# Fitting a nanobody to a CoA-binding domain-containing protein

This site on a CoA-binding domain-containing protein posed a problem of mixed chemistry. Its loops presented aspartates in one place and arginines in another, while its helices exposed nonpolar side chains, so a nanobody faced both signs of charge and a greasy surface at once. All structures and binding outcomes described here were computed, and none was measured.

Target sequence: MYGDEAAVRKILTGLGDTWAIVGLSSNQRRAAYGVAEVLQRYGKRVVPVHPKAETVHGEQGYASLADIPFDVDVVDVFVNSDLAGAVADEAVSKGAKAVWFQLDVIDEAAYDRTRAAGLEMVMDRCPAIEIPRLG

Starting nanobody: DVQLQASGGGSVQAGGSLRLSCVASQNLSISGAVGWYRQVPGSQRERVALILLGSIEYAGSVEGRFTISRDNAKNSIYLQMNNLKPEDSAVYYCRAKSLHTYWGQGTQVTVSS

The two are predicted to dock like this:
């Protein structure tokens, strides 16, 4: 819906491999848990970001993007639409190359300003759906 | 092209139950996502339940009361709604997301206090 096929391909294959996953905890009932594993199998380094800062899928977690002591390439957002815009702003401040809003995460104003800051961005998309279609 | 037909809505008293059905015109992808959403006039459509990668998520307001399920043999998605409350009143839509997004036309649920 938001972001075209070229943007999806670029984020998944062309902007580096370090993905901060905002909303990723050890709760296996949440979509973030399974989607992070899909990204790992695809060759991405996943970095869990959640207030609990848990280790998930063998990766050290952090309480915020700012707490991550290294650069990230993509910020993948599972928090609800009311909170997602602030996370996108944090991704811009962190120096990320792209922001990815998951299924049902939509904030058009955040989309516009993130794109204006020079980042790639998609909304209402999921890597678990998109990766099989890359061929 | 996939067409979704939602049904099963109606009027019930608070505490009652309804079962919504959504039938797809062709096979729903296992790698895709399916869900139920609801909308009241003047508000944006909000997610109620989602199946993705075999995981099931619910909105906090319905957890423990609603159950989403799918039957791939019948190309169908269901929402069992128990212990209904007046605030559950809305038009309910099913959604299938793969490469494209497909929406059902909606079915009205009205819960009287």
């Amino acid at each position: 819906m938001y972001g075209d096929e070229a943007a999806v391909r670029k984020i998944l294959t062309g902007l580096g491999d370090t993905w901060a996953i905002v909303g990723l905890s050890s709760n296996q009932r949440r979509a973030a848990y399974g989607v992070a594993e899909v990204l790992q199998r695809y060759g991405k380094r996943v970095v869990p970001v959640h207030p609990k800062a848990e280790t998930v899928h063998g990766e050290q977690g952090y309480a915020s993007l700012a707490d991550i002591p290294f650069d990230v390439d993509v910020v993948d957002v599972f928090v609800n639409s009311d909170l997602a815009g602030a996370v996108a702003d944090e991704a811009v401040s962190k120096g990320a190359k792209a922001v990815w809003f998951q299924l049902d995460v939509i904030d058009e104003a955040a989309y516009d300003r993130t794109r204006a800051a020079g980042l790639e961005m998609v909304m209402d998309r999921c890597p678990a759906i998109e990766i099989p279609r890359l061929g | 092209d996939v067409q979704l037909q939602a049904s099963g809505g109606g009027s019930v008293q608070a505490g009652g139950s309804l079962r919504l059905s959504c039938v797809a015109s062709q096979n729903l992808s296992i790698s895709g996502a399916v869900g139920w959403y609801r909308q009241v006039p003047g508000s944006q459509r909000e997610r109620v339940a989602l199946i993705l990668l075999g995981s099931i998520e619910y909105a906090g307001s319905v957890e423990g009361r609603f159950t989403i399920s799918r039957d791939n043999a019948k190309n169908s998605i269901y929402l069992q709604m128990n212990n209904l409350k007046p605030e559950d009143s809305a038009v309910y839509y099913c959604r299938a997301k793969s490469l494209h997004t497909y929406w059902g036309q909606g079915t009205q649920v009205t819960v009287s206090s």

Residues are numbered sequentially along each chain, with no antibody numbering scheme. In the starting model, binder Tyr37, Arg47 and Arg95 gathered around target Asp104. Binder Leu52 and Leu53 lay against the nonpolar surface, and binder Glu57 paired with target Arg30. Each round mutated the baseline, meaning the best nanobody up to that point.

## The acidic patch and the CDR3 edge

Round 1 made R95Y in CDR3, where the arginine formed salt bridges with target Asp104 and Asp124. The mutation was predicted to be harmful and was dropped. No reliable binding arrangement emerged, plausibly because a neutral ring could not replace a positive charge between the aspartates.

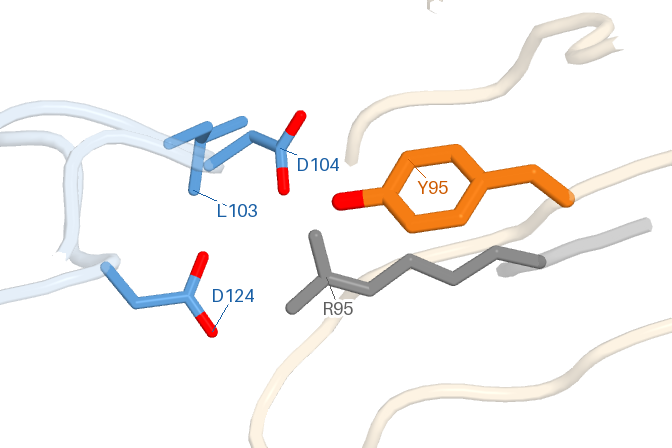
R95Y beside target Leu103, Asp104 and Asp124, with the old side chain gray, the new one orange and the target residues blue. Each close-up shows one of several predicted models, with close polar atoms joined by dashes; the discussion ignores those that don't recur across predictions.

In round 2, L99G removed a CDR3 side chain that rested against target Arg133. This was predicted to be helpful and entered the baseline. Gly99 only grazed target Arg125, Ile129 and Arg133, but binder Lys97 gained a hydrogen bond to the backbone of target Asp124. Glycine may have let the loop settle more favorably.

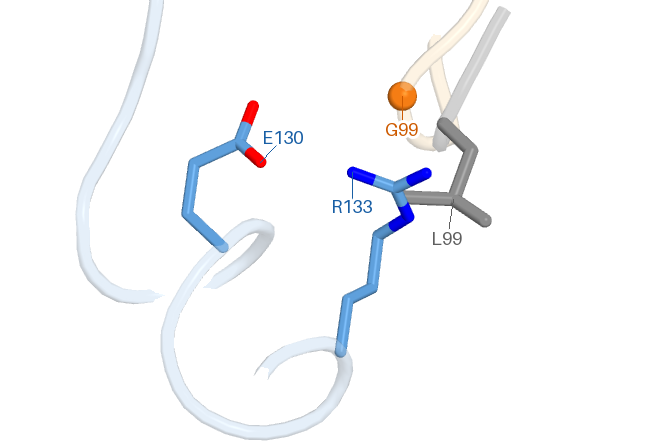
L99G near target Glu130 and Arg133.

## CDR2 and the neighboring loops

Round 3 combined L50V and L53F in CDR2. Leu50 had brushed target Leu103, while Leu53 sat against target Val35 and Ala128. The pair was predicted to be very harmful and was discarded. The nanobody could no longer be placed with confidence. Phenylalanine may have been too bulky for the helical surface, though the mutations were not tested separately.

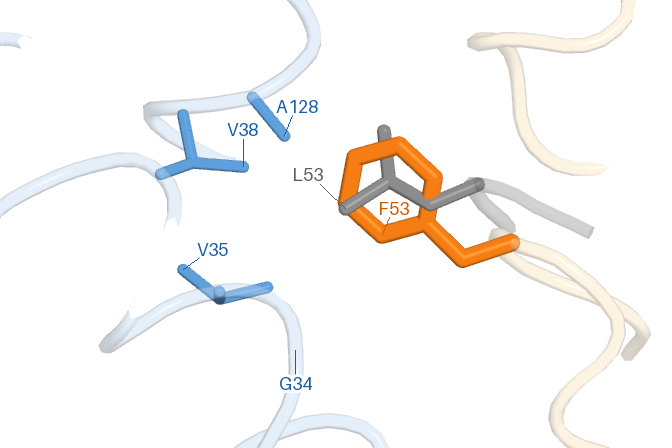
L53F among target Gly34, Val35, Val38 and Ala128.

Round 4 introduced G54K at a CDR2 position with no lasting target contact. Predicted to be helpful, it was carried forward. The lysine found no steady partner either, and binder Glu57 lost its packing against target Ala31, so the contacts did not explain the gain.

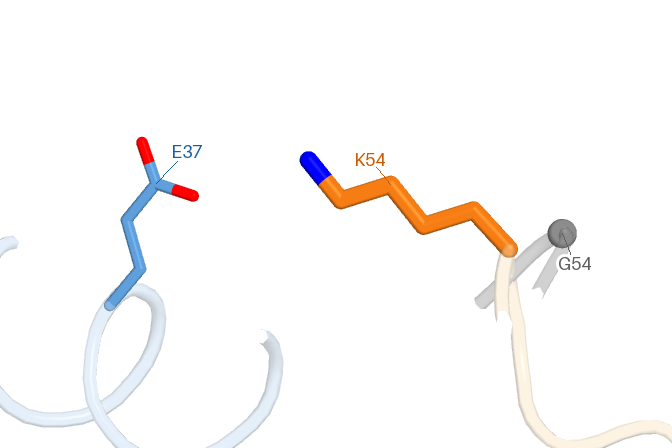
G54K shown with target Glu37.

Round 5 brought together L52I, S55I, K97G and G99K. In CDR2, Leu52 had leaned on target Leu103, Cys126 and Ile129, and Ser55 had skimmed target Arg29 to Ala31. In CDR3, Lys97 had touched target Leu103 and bonded to the Asp124 backbone, while Gly99 lightly met the region around target Ile129. The set was predicted to be harmful, and the baseline stood.

The nanobody shifted on the target. Ile52 kept the leucine's partners and Ile55 packed against target Ala31, Gly34 and Val35, but Gly97 held no steady contact and Lys99 merely grazed target Glu5. Losing binder Lys97 may have outweighed the new packing, although no single mutation could be blamed.

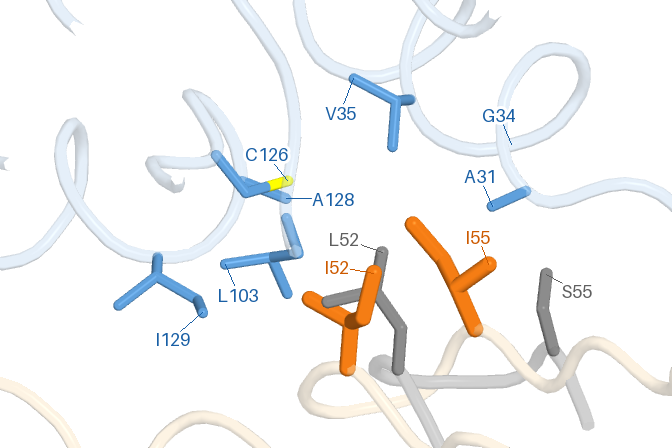
L52I and S55I with target Ala31, Gly34, Val35, Leu103, Cys126 and Ile129.

Round 6 tested S55G, removing the serine side chain that lightly touched target Arg29, Arg30 and Ala31. It was predicted to be strongly harmful and was not kept. The model gave no dependable complex, an effect that such faint contacts did not account for.

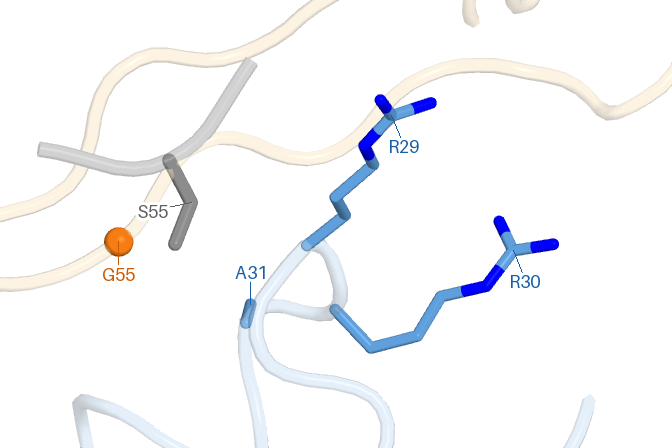
S55G beside target Arg29, Arg30 and Ala31.

In round 7, G32R replaced a CDR1 glycine that just reached target Ile129. The mutation was predicted to be harmful, so glycine stayed. The arginine packed against target Ile129 and Pro132, while the backbone of binder Ser98 lost its hydrogen bond to target Arg133. The added bulk may have disturbed the neighboring CDR3.

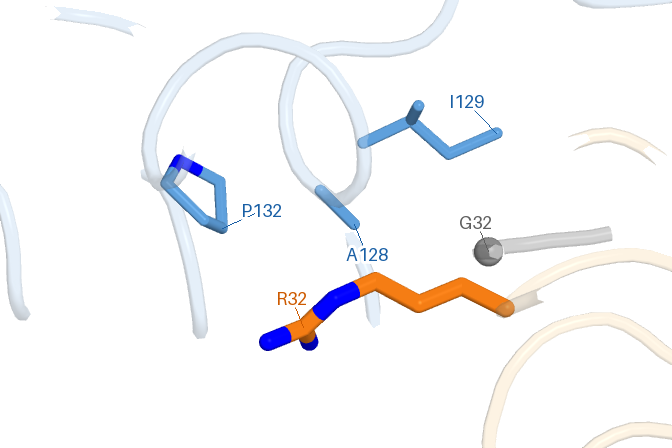
G32R near target Ala128, Ile129 and Pro132.

Round 8 made E57W in CDR2. The glutamate had lain against target Arg30, formed a salt bridge with it and hydrogen-bonded to the backbone of target Ala31. The swap was predicted to be very harmful and was set aside. Tryptophan kept only a glancing contact with Arg30, which suggested that the carboxylate's charge and hydrogen bonding mattered more than size.

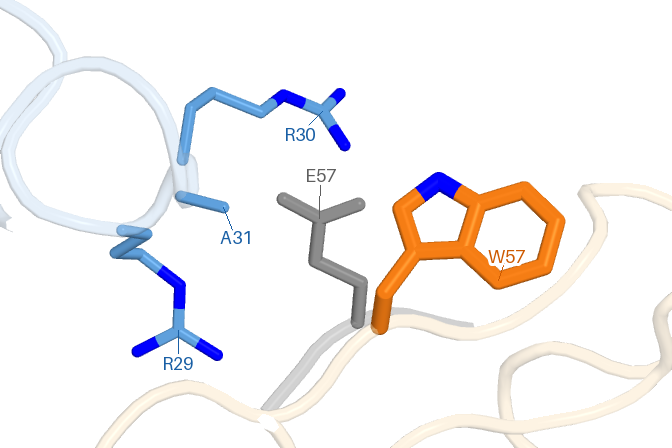
E57W beside target Arg29, Arg30 and Ala31.

Round 9 combined L50T, L52V, L53P and R95D. Binder Leu50 had no steady contact in this baseline, Leu52 met target Leu103, Cys126 and Ile129, Leu53 met target Ala128, and Arg95 bridged target Asp104 and Asp124. Together the mutations were predicted to be severely harmful, and none was retained. No trustworthy pose remained. An acid facing aspartates and a proline constraining CDR2 were both plausible causes.

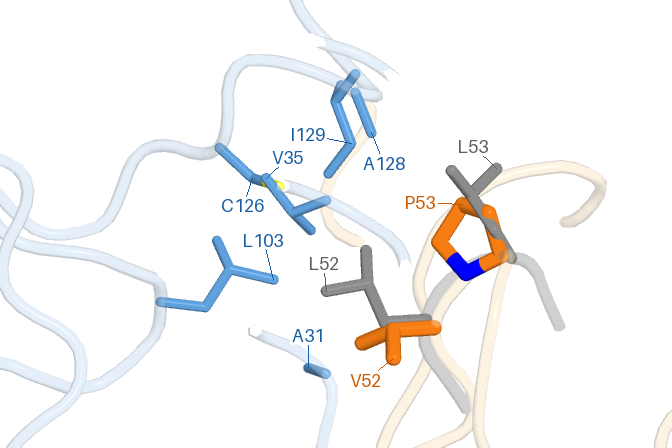
L52V and L53P, laid onto the earlier design's pose, with target Val35, Leu103, Cys126, Ala128 and Ile129.

Round 10 paired S55G with K97M. The serine had skimmed target Arg29 to Ala31, and the lysine had contacted target Leu103 and the Asp124 backbone, close to the like charge of target Arg125. This pair was predicted to be very harmful and left the baseline unchanged. The binding arrangement became uncertain, as it had with S55G alone, so little could be inferred about methionine.

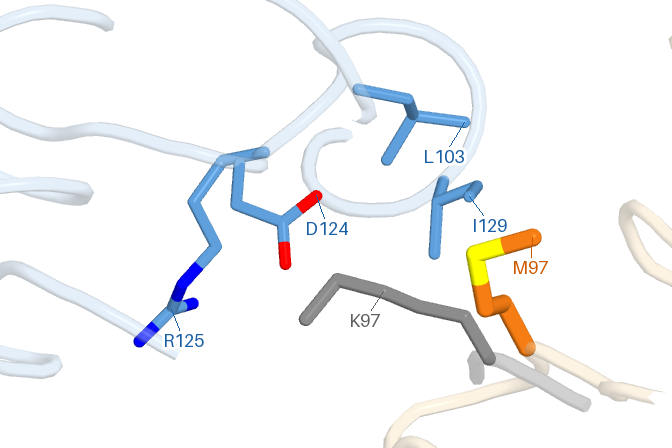
K97M among target Leu103, Asp124, Arg125 and Ile129.

## CDR1, CDR3 and the target's basic loop

Round 11 made I30G and S31N in CDR1, with K97R and S98T in CDR3. Neither CDR1 residue had a steady target contact. Lys97 still engaged target Leu103 and Asp124, and the Ser98 backbone bonded to target Arg133. The combination was predicted to be helpful and became the baseline.

Arg97 kept the lysine's contacts and added a salt bridge to target Asp124 and packing against target Ile129. Binder Asn31 reached target Pro132, Gly30 stayed free, and Thr98 made only light contact. Meanwhile, binder Arg95 gave up its bridge to Asp124 and binder Leu52 its packing against Ile129. Arginine's longer reach may have suited the acidic patch, but the credit belonged to the whole set.

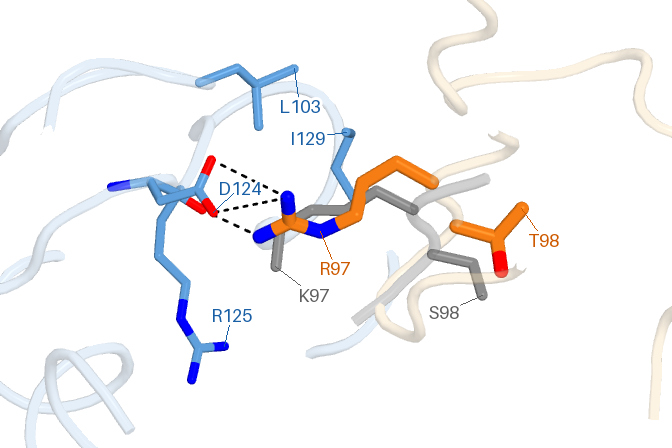
K97R and S98T with target Leu103, Asp124, Arg125 and Ile129.

Round 12 applied S55G to this baseline, in which the serine now rested against target Arg30 and Ala31. It was predicted to be very harmful and was dropped. No convincing pose was found, perhaps because glycine left CDR2 too loose in this particular sequence.

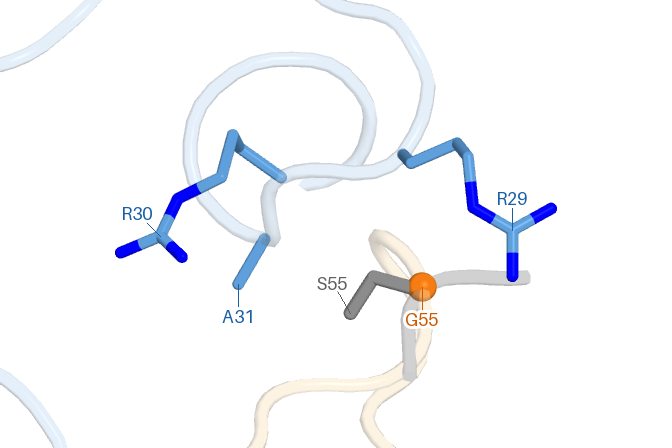
S55G, laid onto the earlier design's pose, beside target Arg29, Arg30 and Ala31.

Round 13 coupled G32A with S55G. Binder Gly32 had grazed target Ile129, and Ser55 lay against target Arg30 and Ala31. The pair was predicted to be helpful, and both were adopted. Ala32 had no steady target contact and Gly55 only faint ones. However, binder Leu52 gained packing against target Ala31 and Val35, and binder Arg47 bonded to the backbone of target Leu103. Binder Asn31 and Arg97 lost their packing against target Pro132 and Leu103, respectively.

Only G32A separated this variant from that of round 12, so the alanine made Gly55 acceptable in the model. It may have acted through loop shape, and its effect alongside Ser55 was not tested.

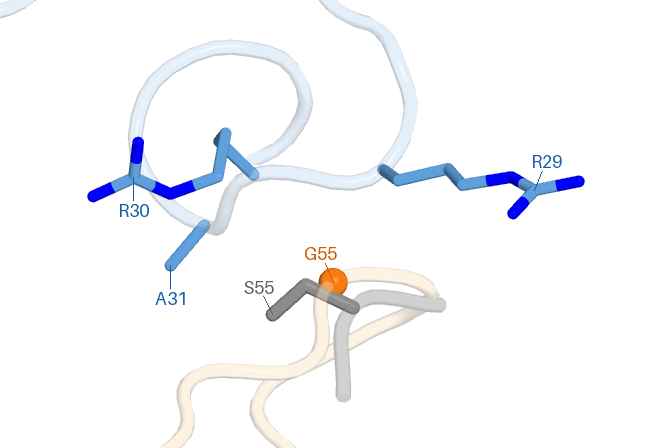
S55G with target Arg29, Arg30 and Ala31.

In round 14, G55Q put a side chain where glycine had brushed target Arg29 to Ala31. It was predicted to be harmless but no real improvement, and glycine remained. Glutamine packed along those residues and bonded to the backbone of target Gln28, while binder Glu63 paired with target Arg29. The contacts that binder Arg47 and Leu52 had just gained disappeared, so gains and losses may have cancelled.

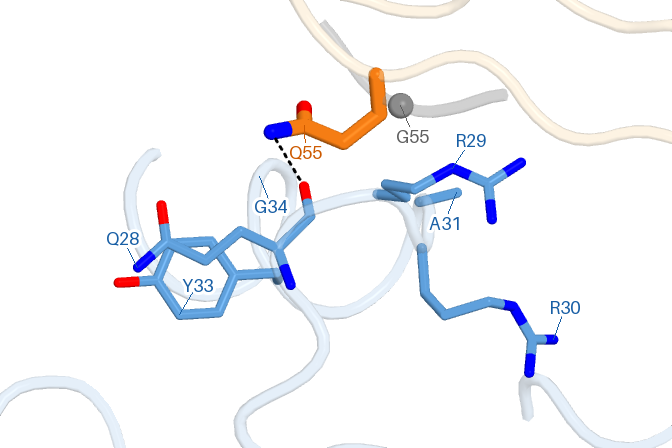
G55Q beside target Gln28, Arg29, Arg30 and Ala31.

Round 15 made L50A and I56V in CDR2. Leu50 had lightly touched target Leu103, and Ile56 shared a backbone-to-backbone hydrogen bond with target Arg29. Shortening both was predicted to be highly harmful, and the baseline held. The complex could not be modelled confidently. Valine has the same backbone groups as isoleucine, so lost side-chain support within the nanobody was a possible cause.

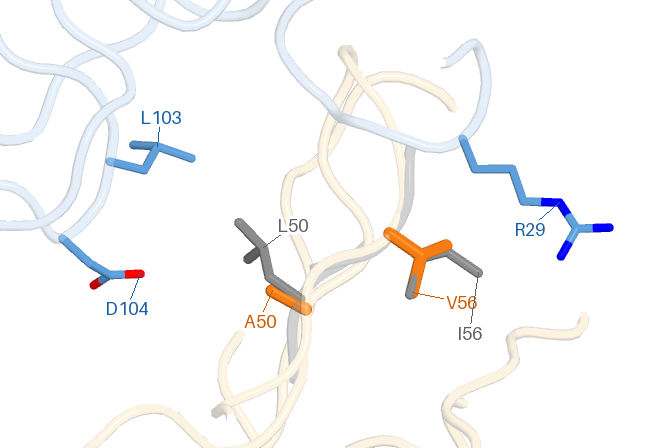
I56V and L50A, laid onto the earlier design's pose, with target Arg29, Leu103 and Asp104.

Round 16 joined S29P in CDR1 with T101S in CDR3, at positions lacking steady target contacts. The mutations were predicted to be helpful and were kept. Neither new residue engaged the target, but binder Arg97 gained a salt bridge to target Asp104. Either mutation could have adjusted the loops indirectly.

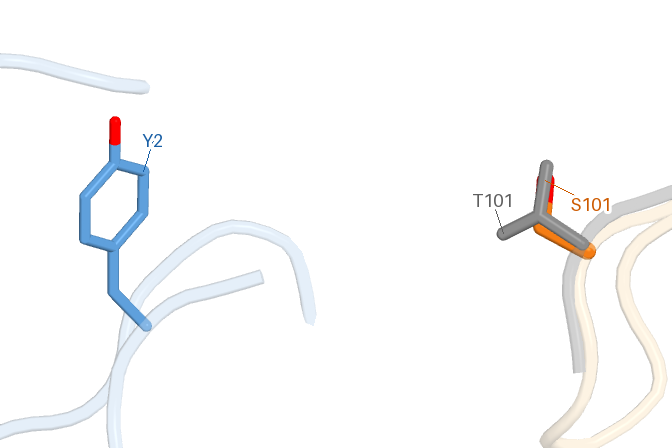
T101S shown with target Tyr2.

## The CDR3 arginines

Round 17 tested R95K, where the arginine formed a salt bridge with target Asp104. The exchange was predicted to be harmless, with about the same result as the baseline, which kept arginine. Lysine preserved the bridge, although binder Arg97 lost its own to Asp104. Positive charge therefore seemed to be the main requirement at position 95.

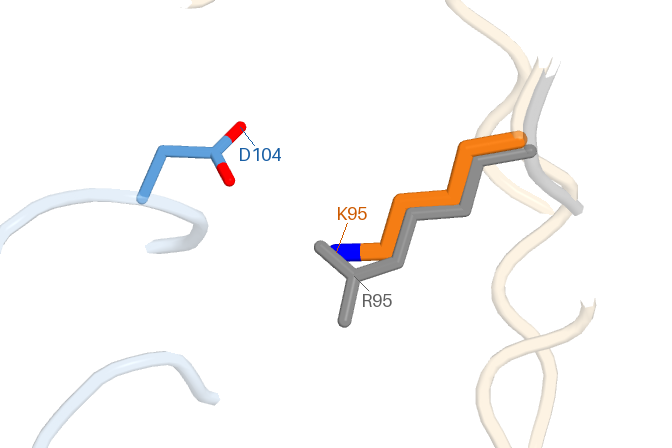
R95K beside target Asp104.

Round 18 made R97N. The arginine had bridged target Asp104 and Asp124 and bonded to the Asp124 backbone. The mutation was predicted to be very harmful and was rejected. Asparagine only packed against target Ile129, and binder Arg95 regained its bridge to Asp124. A short, neutral amide probably could not serve the acidic patch as a long, charged side chain had.

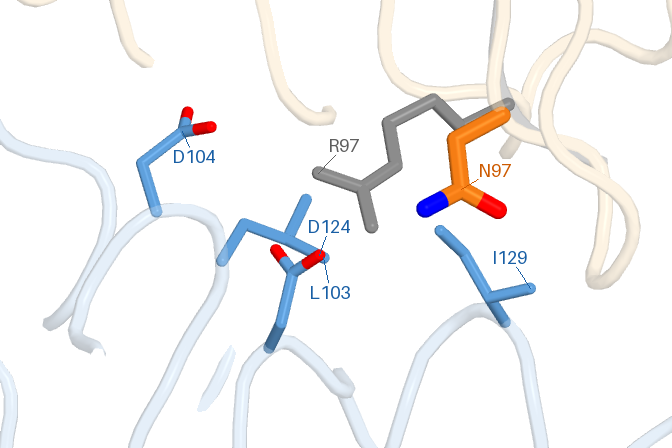
R97N among target Leu103, Asp104, Asp124 and Ile129.

## The whole interface

The best design was the baseline from round 16, predicted to bind far better than the start and modelled with a confident interface. It carried S29P, I30G, S31N, G32A, G54K, S55G, K97R, S98T, L99G and T101S.

Final nanobody: DVQLQASGGGSVQAGGSLRLSCVASQNLPGNAAVGWYRQVPGSQRERVALILLKGIEYAGSVEGRFTISRDNAKNSIYLQMNNLKPEDSAVYYCRARTGHSYWGQGTQVTVSS

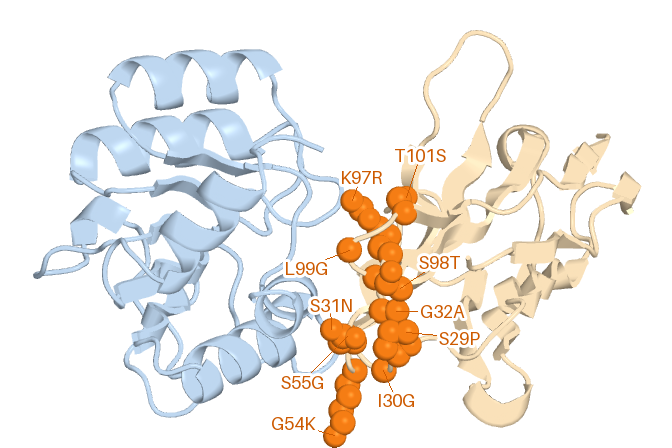
The final complex, with the target pale blue, the binder pale orange and side chains that differ from the start as orange spheres.

The predictions favored positive charge facing target Asp104 and Asp124, with arginine at binder position 97 and arginine or lysine at 95. Framework Tyr37 and Arg47 also held Asp104, though neither was varied. At the target's basic loop, the favored arrangement was binder Glu57 paired with Arg30, beside the backbone bond from binder Ile56 to target Arg29. Binder Leu52 and Leu53 covered the nonpolar surface around target Val35, Cys126 and Ala128, and binder Asn31 bonded to the Ala128 backbone.

Around these contacts, the predictions favored small residues at binder positions 32 and 99, and accepted Gly55 only alongside Ala32. They argued against removing the charges at 57, 95 or 97 and against arginine at 32. Every variant that altered binder Leu50, Leu52 or Leu53 also fared worse, though always with other mutations present. Extra contacts alone did not ensure a predicted gain, and some gains came from positions that had no steady contact with the target.